# Mutating a nanobody against a MerR-type domain from Priestia endophytica

The target is an HTH merR-type domain-containing protein from Priestia endophytica, possibly just one domain of it. The site of interest is mostly helical and mixes hydrophobic, polar and charged side chains.

Target: MSKNYTMKELVEQYNVSEDTLRYYEKIELLPPVDRKANGHRVYKEVHKETLKMIKCLKKTGMSLQQYLQALNVQLTENELHELDHIFDQNNG

Starting nanobody: QVQLQESGGGLVQPGGSLRLSCAASGDISRFDLLGWYRQSPGKQRELVATIFSNGLALHVYSVKGRFTISRENAKNAWYLQMNSLKPEDTGVYYCHAISDNGPRSWGQGTQVTVSS

The predicted pose of the binder on its target:
């Protein structure tokens, strides 16, 4: 059965900031995120699986550019620069 | 702990092909990533390719289009098909498995030598 997650739950489980999650959504690295009537984000299993993939990829040493190419995500140079900064901060 | 064993290495001429296999002692469906790394003499071990539990495969630029990682959960095995081999592909190839919250596992390595 699918389960819903809050932003706080994913932040804690995957050791990412709220700004990082919002940024992943902005650049479409995360699948589309639903909203409740009150405006709060509703994350699904697919979002959790994406964050798990990112966490595991950090352990492999694969570059951010290689990962984005595999996901067919196109970013501007500024977005790539911002994402590299975030990725380096969260490199565990 | 799951034990991993590589096979399929050997000596091959440039432009040739090899197929590496990684056999696991247990259920590989529990890992989040399965992968292949290589190490040339005097260099650090580097990632070559990795495949997720959902089947998404990622390859580093230097091997993209020439190597293909694949998996067979029913056989507890994964593979690296290596085509159009070059001398710079020479090294010891290791299979590797990662789970999000579990231990990492490494094989012992298999030698690949591409020599003109």
């Amino acid at each position: 059965m699918s389960k819903n997650y809050t932003m706080k739950e994913l932040v804690e489980q995957y050791n990412v900031s709220e700004d990082t999650l919002r940024y992943y959504e902005k650049i479409e690295l995360l699948p589309p995120v639903d909203r409740k009537a009150n405006g709060h984000r509703v994350y699904k299993e697919v979002h959790k699986e994406t964050l798990k993939m990112i966490k595991c990829l950090k352990k492999t040493g694969m570059s951010l550019q290689q990962y984005l190419q595999a996901l067919n995500v196109q970013l501007t140079e500024n977005e790539l620069h911002e994402l590299d900064h975030i990725f380096d901060q969260n490199n565990g | 702990q799951v034990q991993l064993q590589e096979s399929g290495g050997g000596l091959v001429q440039p432009g040739g092909s090899l197929r590496l296999s990684c056999a696991a002692s247990g259920d590989i469906s529990r890992f989040d990533l399965l992968g292949w790394y290589r190490q040339s003499p005097g260099k650090q071990r580097e990632l070559v390719a990795t495949i997720f539990s959902n089947g998404l495969a990622l390859h580093v630029y230097s091997v993209k289009g020439r190597f293909t990682i694949s998996r067979e959960n029913a056989k507890n095995a994964w593979y690296l098909q290596m085509n159009s081999l070059k001398p710079e592909d020479t090294g010891v190839y290791y299979c590797h498995a990662i789970s999000d919250n579990g231990p990492r596992s490494w094989g012992q390595g298999t030698q690949v030598t591409v020599s003109s």

All structures and binding outcomes here come from computation, and none is measured. Numbering runs sequentially along each chain, with no antibody scheme. Residues belong to the nanobody unless marked as the target's. Each candidate is built on, and compared with, the best design so far.

## S99->D, R104->Q

Both mutations lie in CDR3. The starting nanobody has no reliable placement, so neither old residue has known partners. The prediction comes out about level. Making the loop more negative leaves the placement unresolved, and the starting design stays.

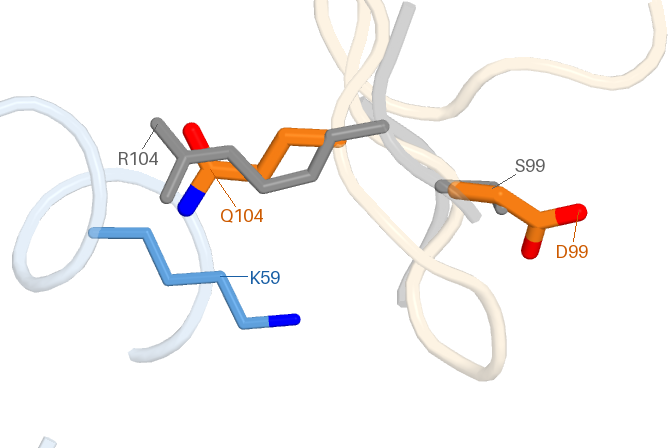
S99->D and R104->Q with target K59, showing old side chains in gray, new ones in orange and target residues in blue. The close-ups each come from a single predicted structure, whose polar contacts are dashed; the text counts only contacts that most of the models share.

## F52->L, L56->Y

These CDR2 residues also have no contacts to go on. This candidate comes out far ahead in the prediction and becomes the best design so far.

The nanobody now docks, with L52 and Y56 both against target E49 and M53. Leucine may fit where a rigid ring cannot, while tyrosine offers a broad face to the methionine. The credit belongs to the pair.

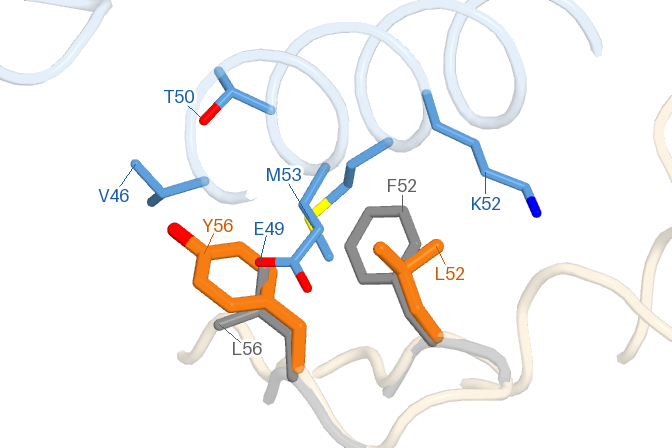
F52->L and L56->Y with target V46, E49, T50, K52 and M53.

## L52->I, S53->R, Y56->A, L58->F

In CDR2, L52 and Y56 cover target E49 and M53, L58 rests against target M53, Y67 and L71, and S53 has no lasting partner. The prediction puts this candidate far behind, with no dependable docking. Removing one ring and reshaping two leucines probably spoils the hydrophobic fit.

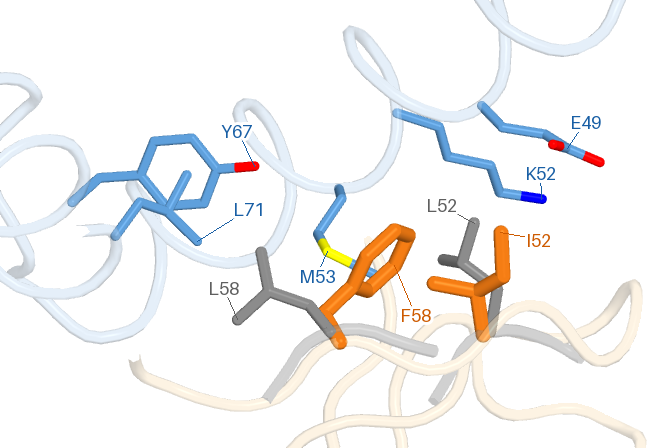
L58->F and L52->I with target E49, K52, M53, Y67 and L71.

## D100->S, R104->H

In CDR3, D100 forms salt bridges with target K55 and K59, and R104 hydrogen-bonds to the backbone of target K59. The mutant comes out behind in the prediction.

H104 keeps that hydrogen bond and adds contact with target T60, but S100 only grazes target K59. Losing the negative charge beside two lysines is the likelier cost.

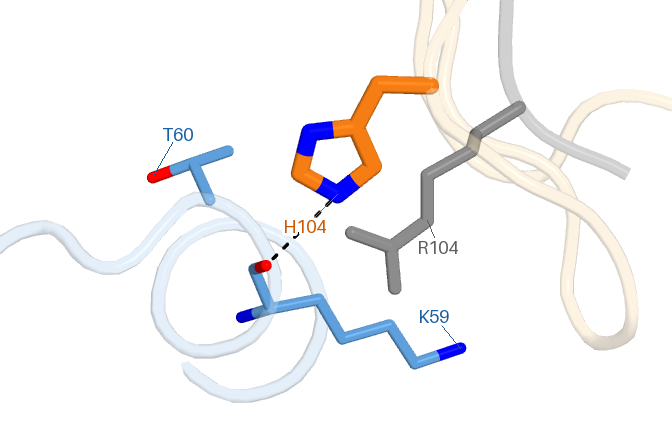
R104->H with target K59 and T60.

## F31->Y, I98->Y, S99->D, G102->Q

I98 leans on target K59 and S99 just brushes it, while F31 in CDR1 and G102 in CDR3 make no consistent contact. This set comes out ahead in the prediction, and all four mutations carry forward.

Y98 spans target K59 and T60, and the other three have no regular partners. Elsewhere, D32 trades its salt bridge with target K52 for contact with target C56, and L52 leaves target E49. Nanobody T50 reaches target L57, and Y56 hydrogen-bonds to target T50. The larger ring at 98 plausibly helps, though nothing isolates it.

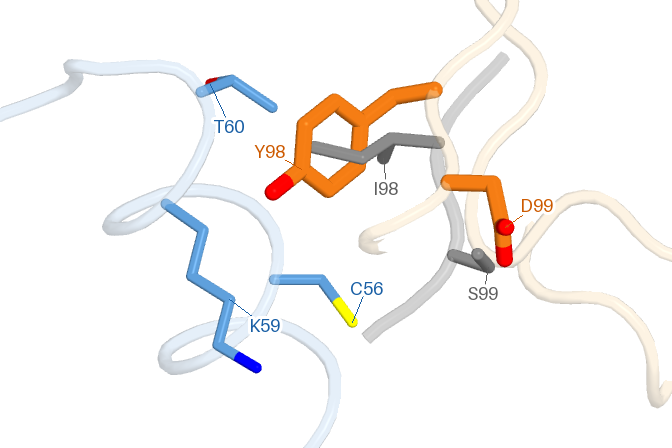
I98->Y and S99->D with target C56, K59 and T60.

## S53->G, Y98->D

S53 skims target K52, and Y98 lies across target K59 and T60. The result falls far behind in the prediction and loses its defined placement. Aspartate might seem suited to a lysine, but it probably cannot replace the ring's surface. Glycine could also loosen CDR2.

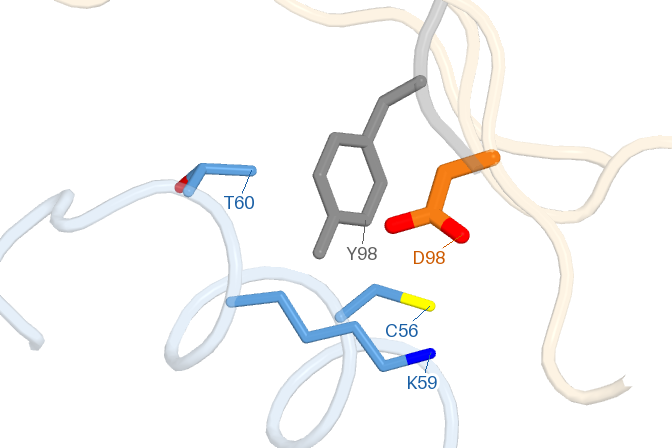
Y98->D with target C56, K59 and T60.

## N54->G, L58->I, Y98->K, D100->S

N54 hydrogen-bonds to target E49, L58 meets target M53, Y67 and L71, and Y98 and D100 both engage target K59. In the prediction this one lands far behind, with its docking uncertain. Four contacting residues change together, and adding a positive charge while removing a negative one probably disfavors target K59.

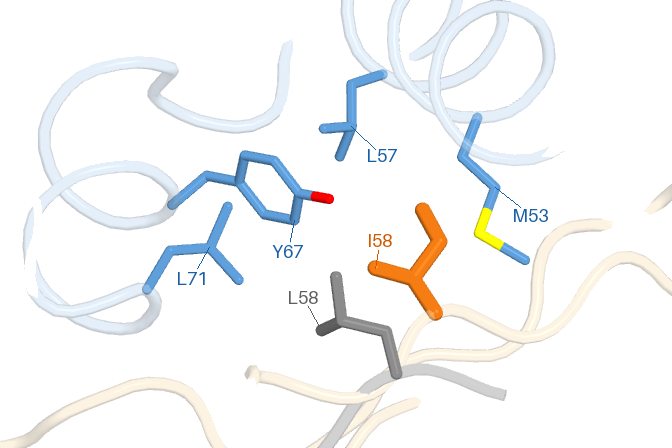
L58->I with target M53, L57, Y67 and L71.

## L33->F, R104->P

L33 in CDR1 sits against target C56 and L57. R104 touches target T60 and hydrogen-bonds to the backbone of target K59 and T60. The pair comes out far behind in the prediction, without a settled position. Phenylalanine may crowd the leucine's space, or proline may distort CDR3.

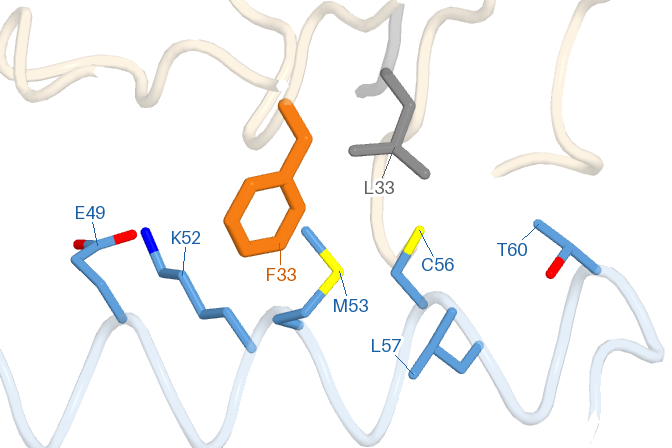
L33->F with target C56, L57 and neighboring residues.

## L33->G, L52->A

L33 contacts target C56 and L57, and L52 contacts target K52 and M53. Trimming both leaves the candidate far behind in the prediction. No clear binding mode survives, probably because so much hydrophobic surface disappears from the middle of the interface.

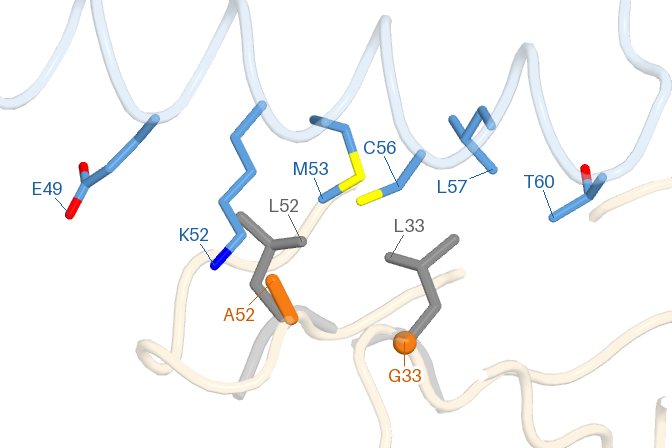
L52->A and L33->G with target K52, M53, C56 and L57.

## L52->I, N54->I, R104->K

L52 lies against target K52 and M53, N54 bonds to target E49, and R104 bonds to the target backbone. The prediction places this trio far behind and cannot dock it reliably. Two swaps are conservative, but I54 has no way to hydrogen-bond through its side chain, making it a reasonable suspect.

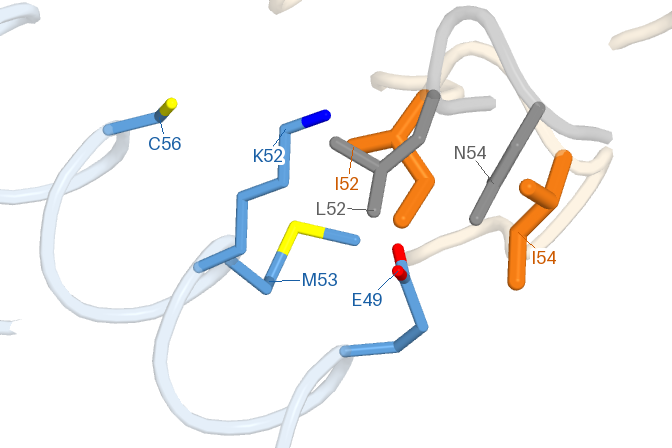
L52->I and N54->I with target E49, K52, M53 and C56.

## L52->F, Y98->I, R104->Q

L52 touches target K52 and M53, while Y98 and R104 share target K59 and T60. This candidate comes out far behind in the prediction, its placement unresolved. An earlier design docks with I98, so suspicion falls more on F52, which the undocked starting design also has.

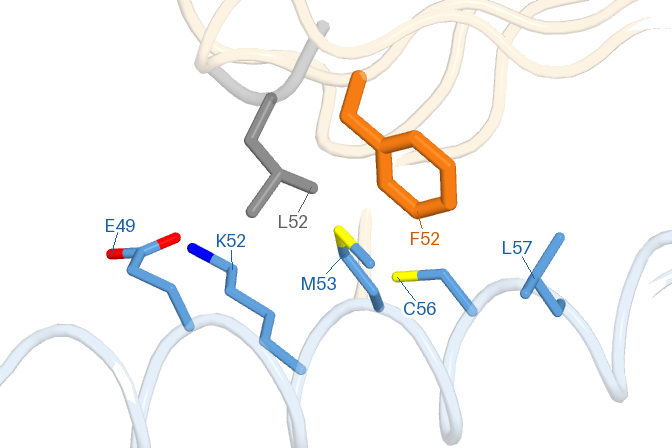
L52->F with target E49, K52, M53, C56 and L57.

## L52->F, L58->V, R104->T

The two leucines flank target M53, and R104 reaches target K59 and T60. The predicted result is far behind, again without a trustworthy complex. Phenylalanine may be too bulky at 52, and valine too short to reach target Y67 and L71.

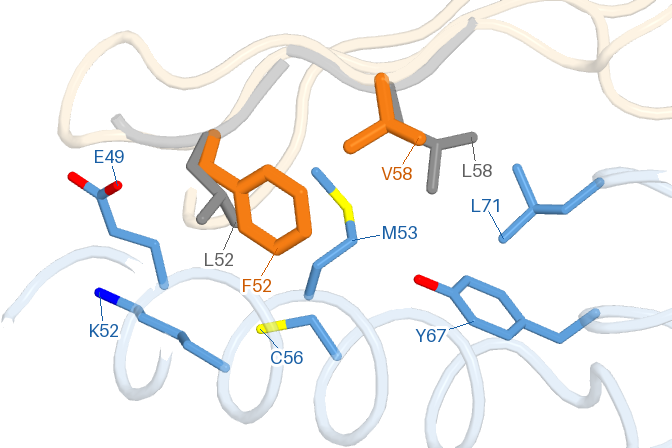
L52->F and L58->V with target K52, M53, Y67 and L71.

## L52->I, Y98->R

L52 rests on target K52 and M53, and Y98 on target K59 and T60. Together the mutations come out behind in the prediction, though the nanobody stays docked.

I52 keeps both partners and adds target E49, while S53 gains a hydrogen bond to target K52. R98 loses target T60 and brings a positive charge close to target K59, which probably explains the decline. Isoleucine at 52 is evidently compatible with docking.

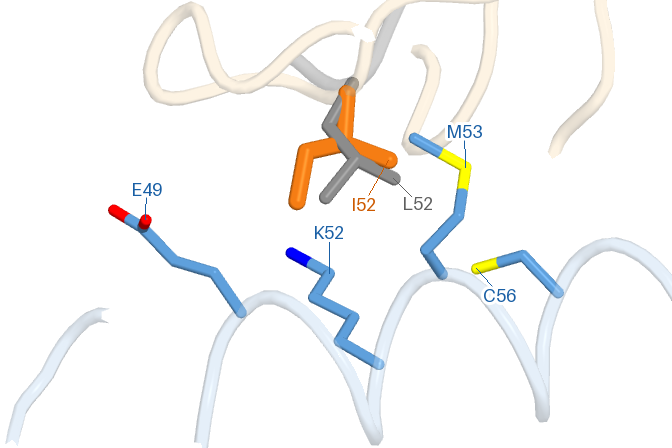
L52->I with target E49, K52, M53 and C56.

## L33->G, Y56->F

L33 covers target C56 and L57. Y56 lies on target E49 and M53 and hydrogen-bonds to target T50. The prediction leaves this variant far behind, with no firm placement. Losing the tyrosine hydroxyl may matter, but removing the whole side chain at 33 could be enough.

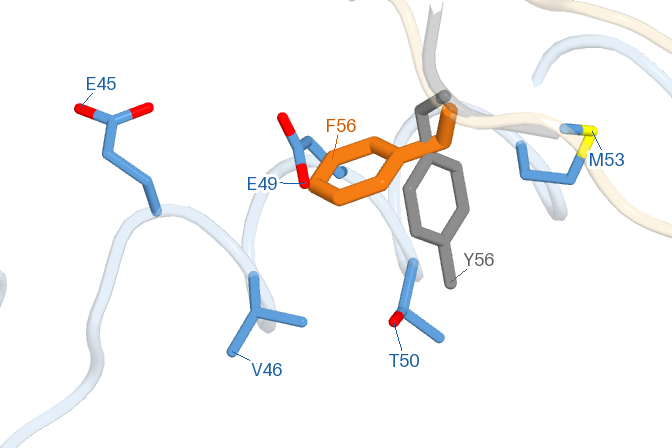
Y56->F with target E45, V46, E49, T50 and M53.

## G55->S, N101->G, R104->S

G55 in CDR2 and N101 in CDR3 have no persistent partners, while R104 bonds to the backbone of target K59 and T60. This candidate comes out ahead in the prediction and becomes the best design so far.

S55 and G101 remain free of lasting contacts, and S104 only brushes target T60. The contacts do not explain the gain, but they show that the arginine's hydrogen bonds are dispensable here.

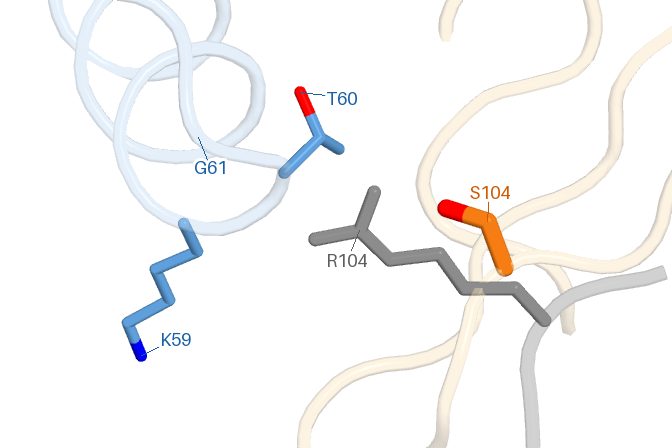
R104->S with target K59, T60 and G61.

## L58->M, Y98->R, D100->N

L58 nestles against target M53, Y67 and L71, Y98 covers target K59 and T60, and D100 pairs with target K59. The combination finishes far behind in the prediction and no longer docks convincingly. Target K59 would lose its acidic partner and gain a positive neighbor, a likely penalty whatever methionine does.

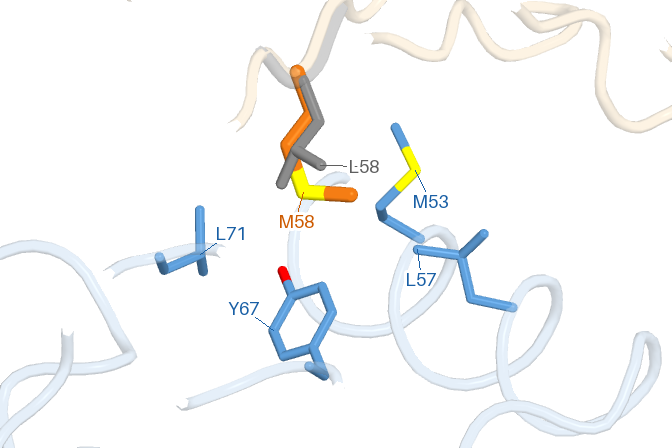
L58->M with target M53, L57, Y67 and L71.

## L33->I, L58->M, D100->S

L33 meets target C56 and L57, L58 meets target M53, Y67 and L71, and D100 supplies the salt bridge to target K59. This one comes out far behind in the prediction, with no stable placement. An earlier candidate stays docked with S100, so the reshaped leucines probably contribute.

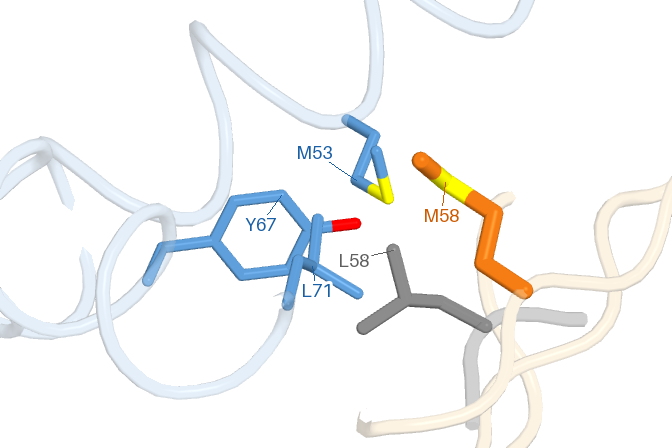
L58->M with target M53, Y67 and L71.

## The resulting design

The overall best is the G55->S, N101->G, R104->S candidate, which also carries F31->Y, F52->L, L56->Y, I98->Y, S99->D and G102->Q. It comes out far ahead of the start in the prediction, with a moderately confident interface.

Final nanobody: QVQLQESGGGLVQPGGSLRLSCAASGDISRYDLLGWYRQSPGKQRELVATILSNSYALHVYSVKGRFTISRENAKNAWYLQMNSLKPEDTGVYYCHAYDDGQPSSWGQGTQVTVSS

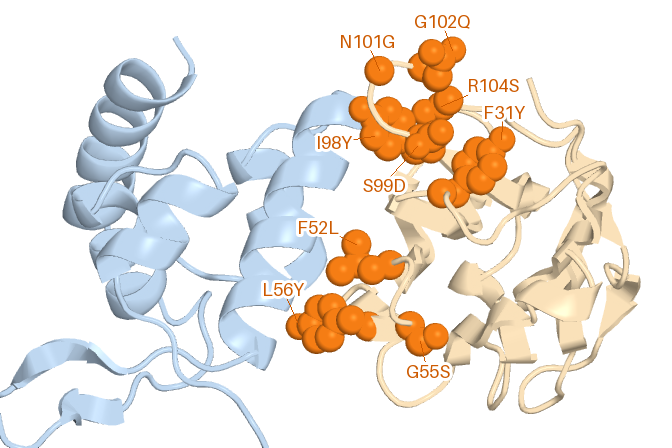
The whole complex, with the target in pale blue, the nanobody in pale orange and side chains that differ from the start as orange spheres.

## What this target wants

The predictions favor hydrophobic cover for target M53, C56, L57, Y67 and L71, supplied mainly by L33, L52 and L58 with help from nanobody T50. Around that core, they favor tyrosine at 56 for surface contact and a hydrogen bond to target T50, and asparagine at 54 to bond with target E49. Target K59 is best served by tyrosine at 98 and a negative charge at 100.

The framework contributes too, though it is never mutated. L47 touches target M62, V60 meets target A70, and Y61 contacts target L71 and N72 while making a backbone hydrogen bond to target A70. Position 104 can be small.

The predictions disfavor phenylalanine or alanine at 52, charged residues at 98, loss of the acid at 100, and every tested replacement of L33 or L58. Since the mutations always come in groups, these preferences are inferred from patterns across candidates.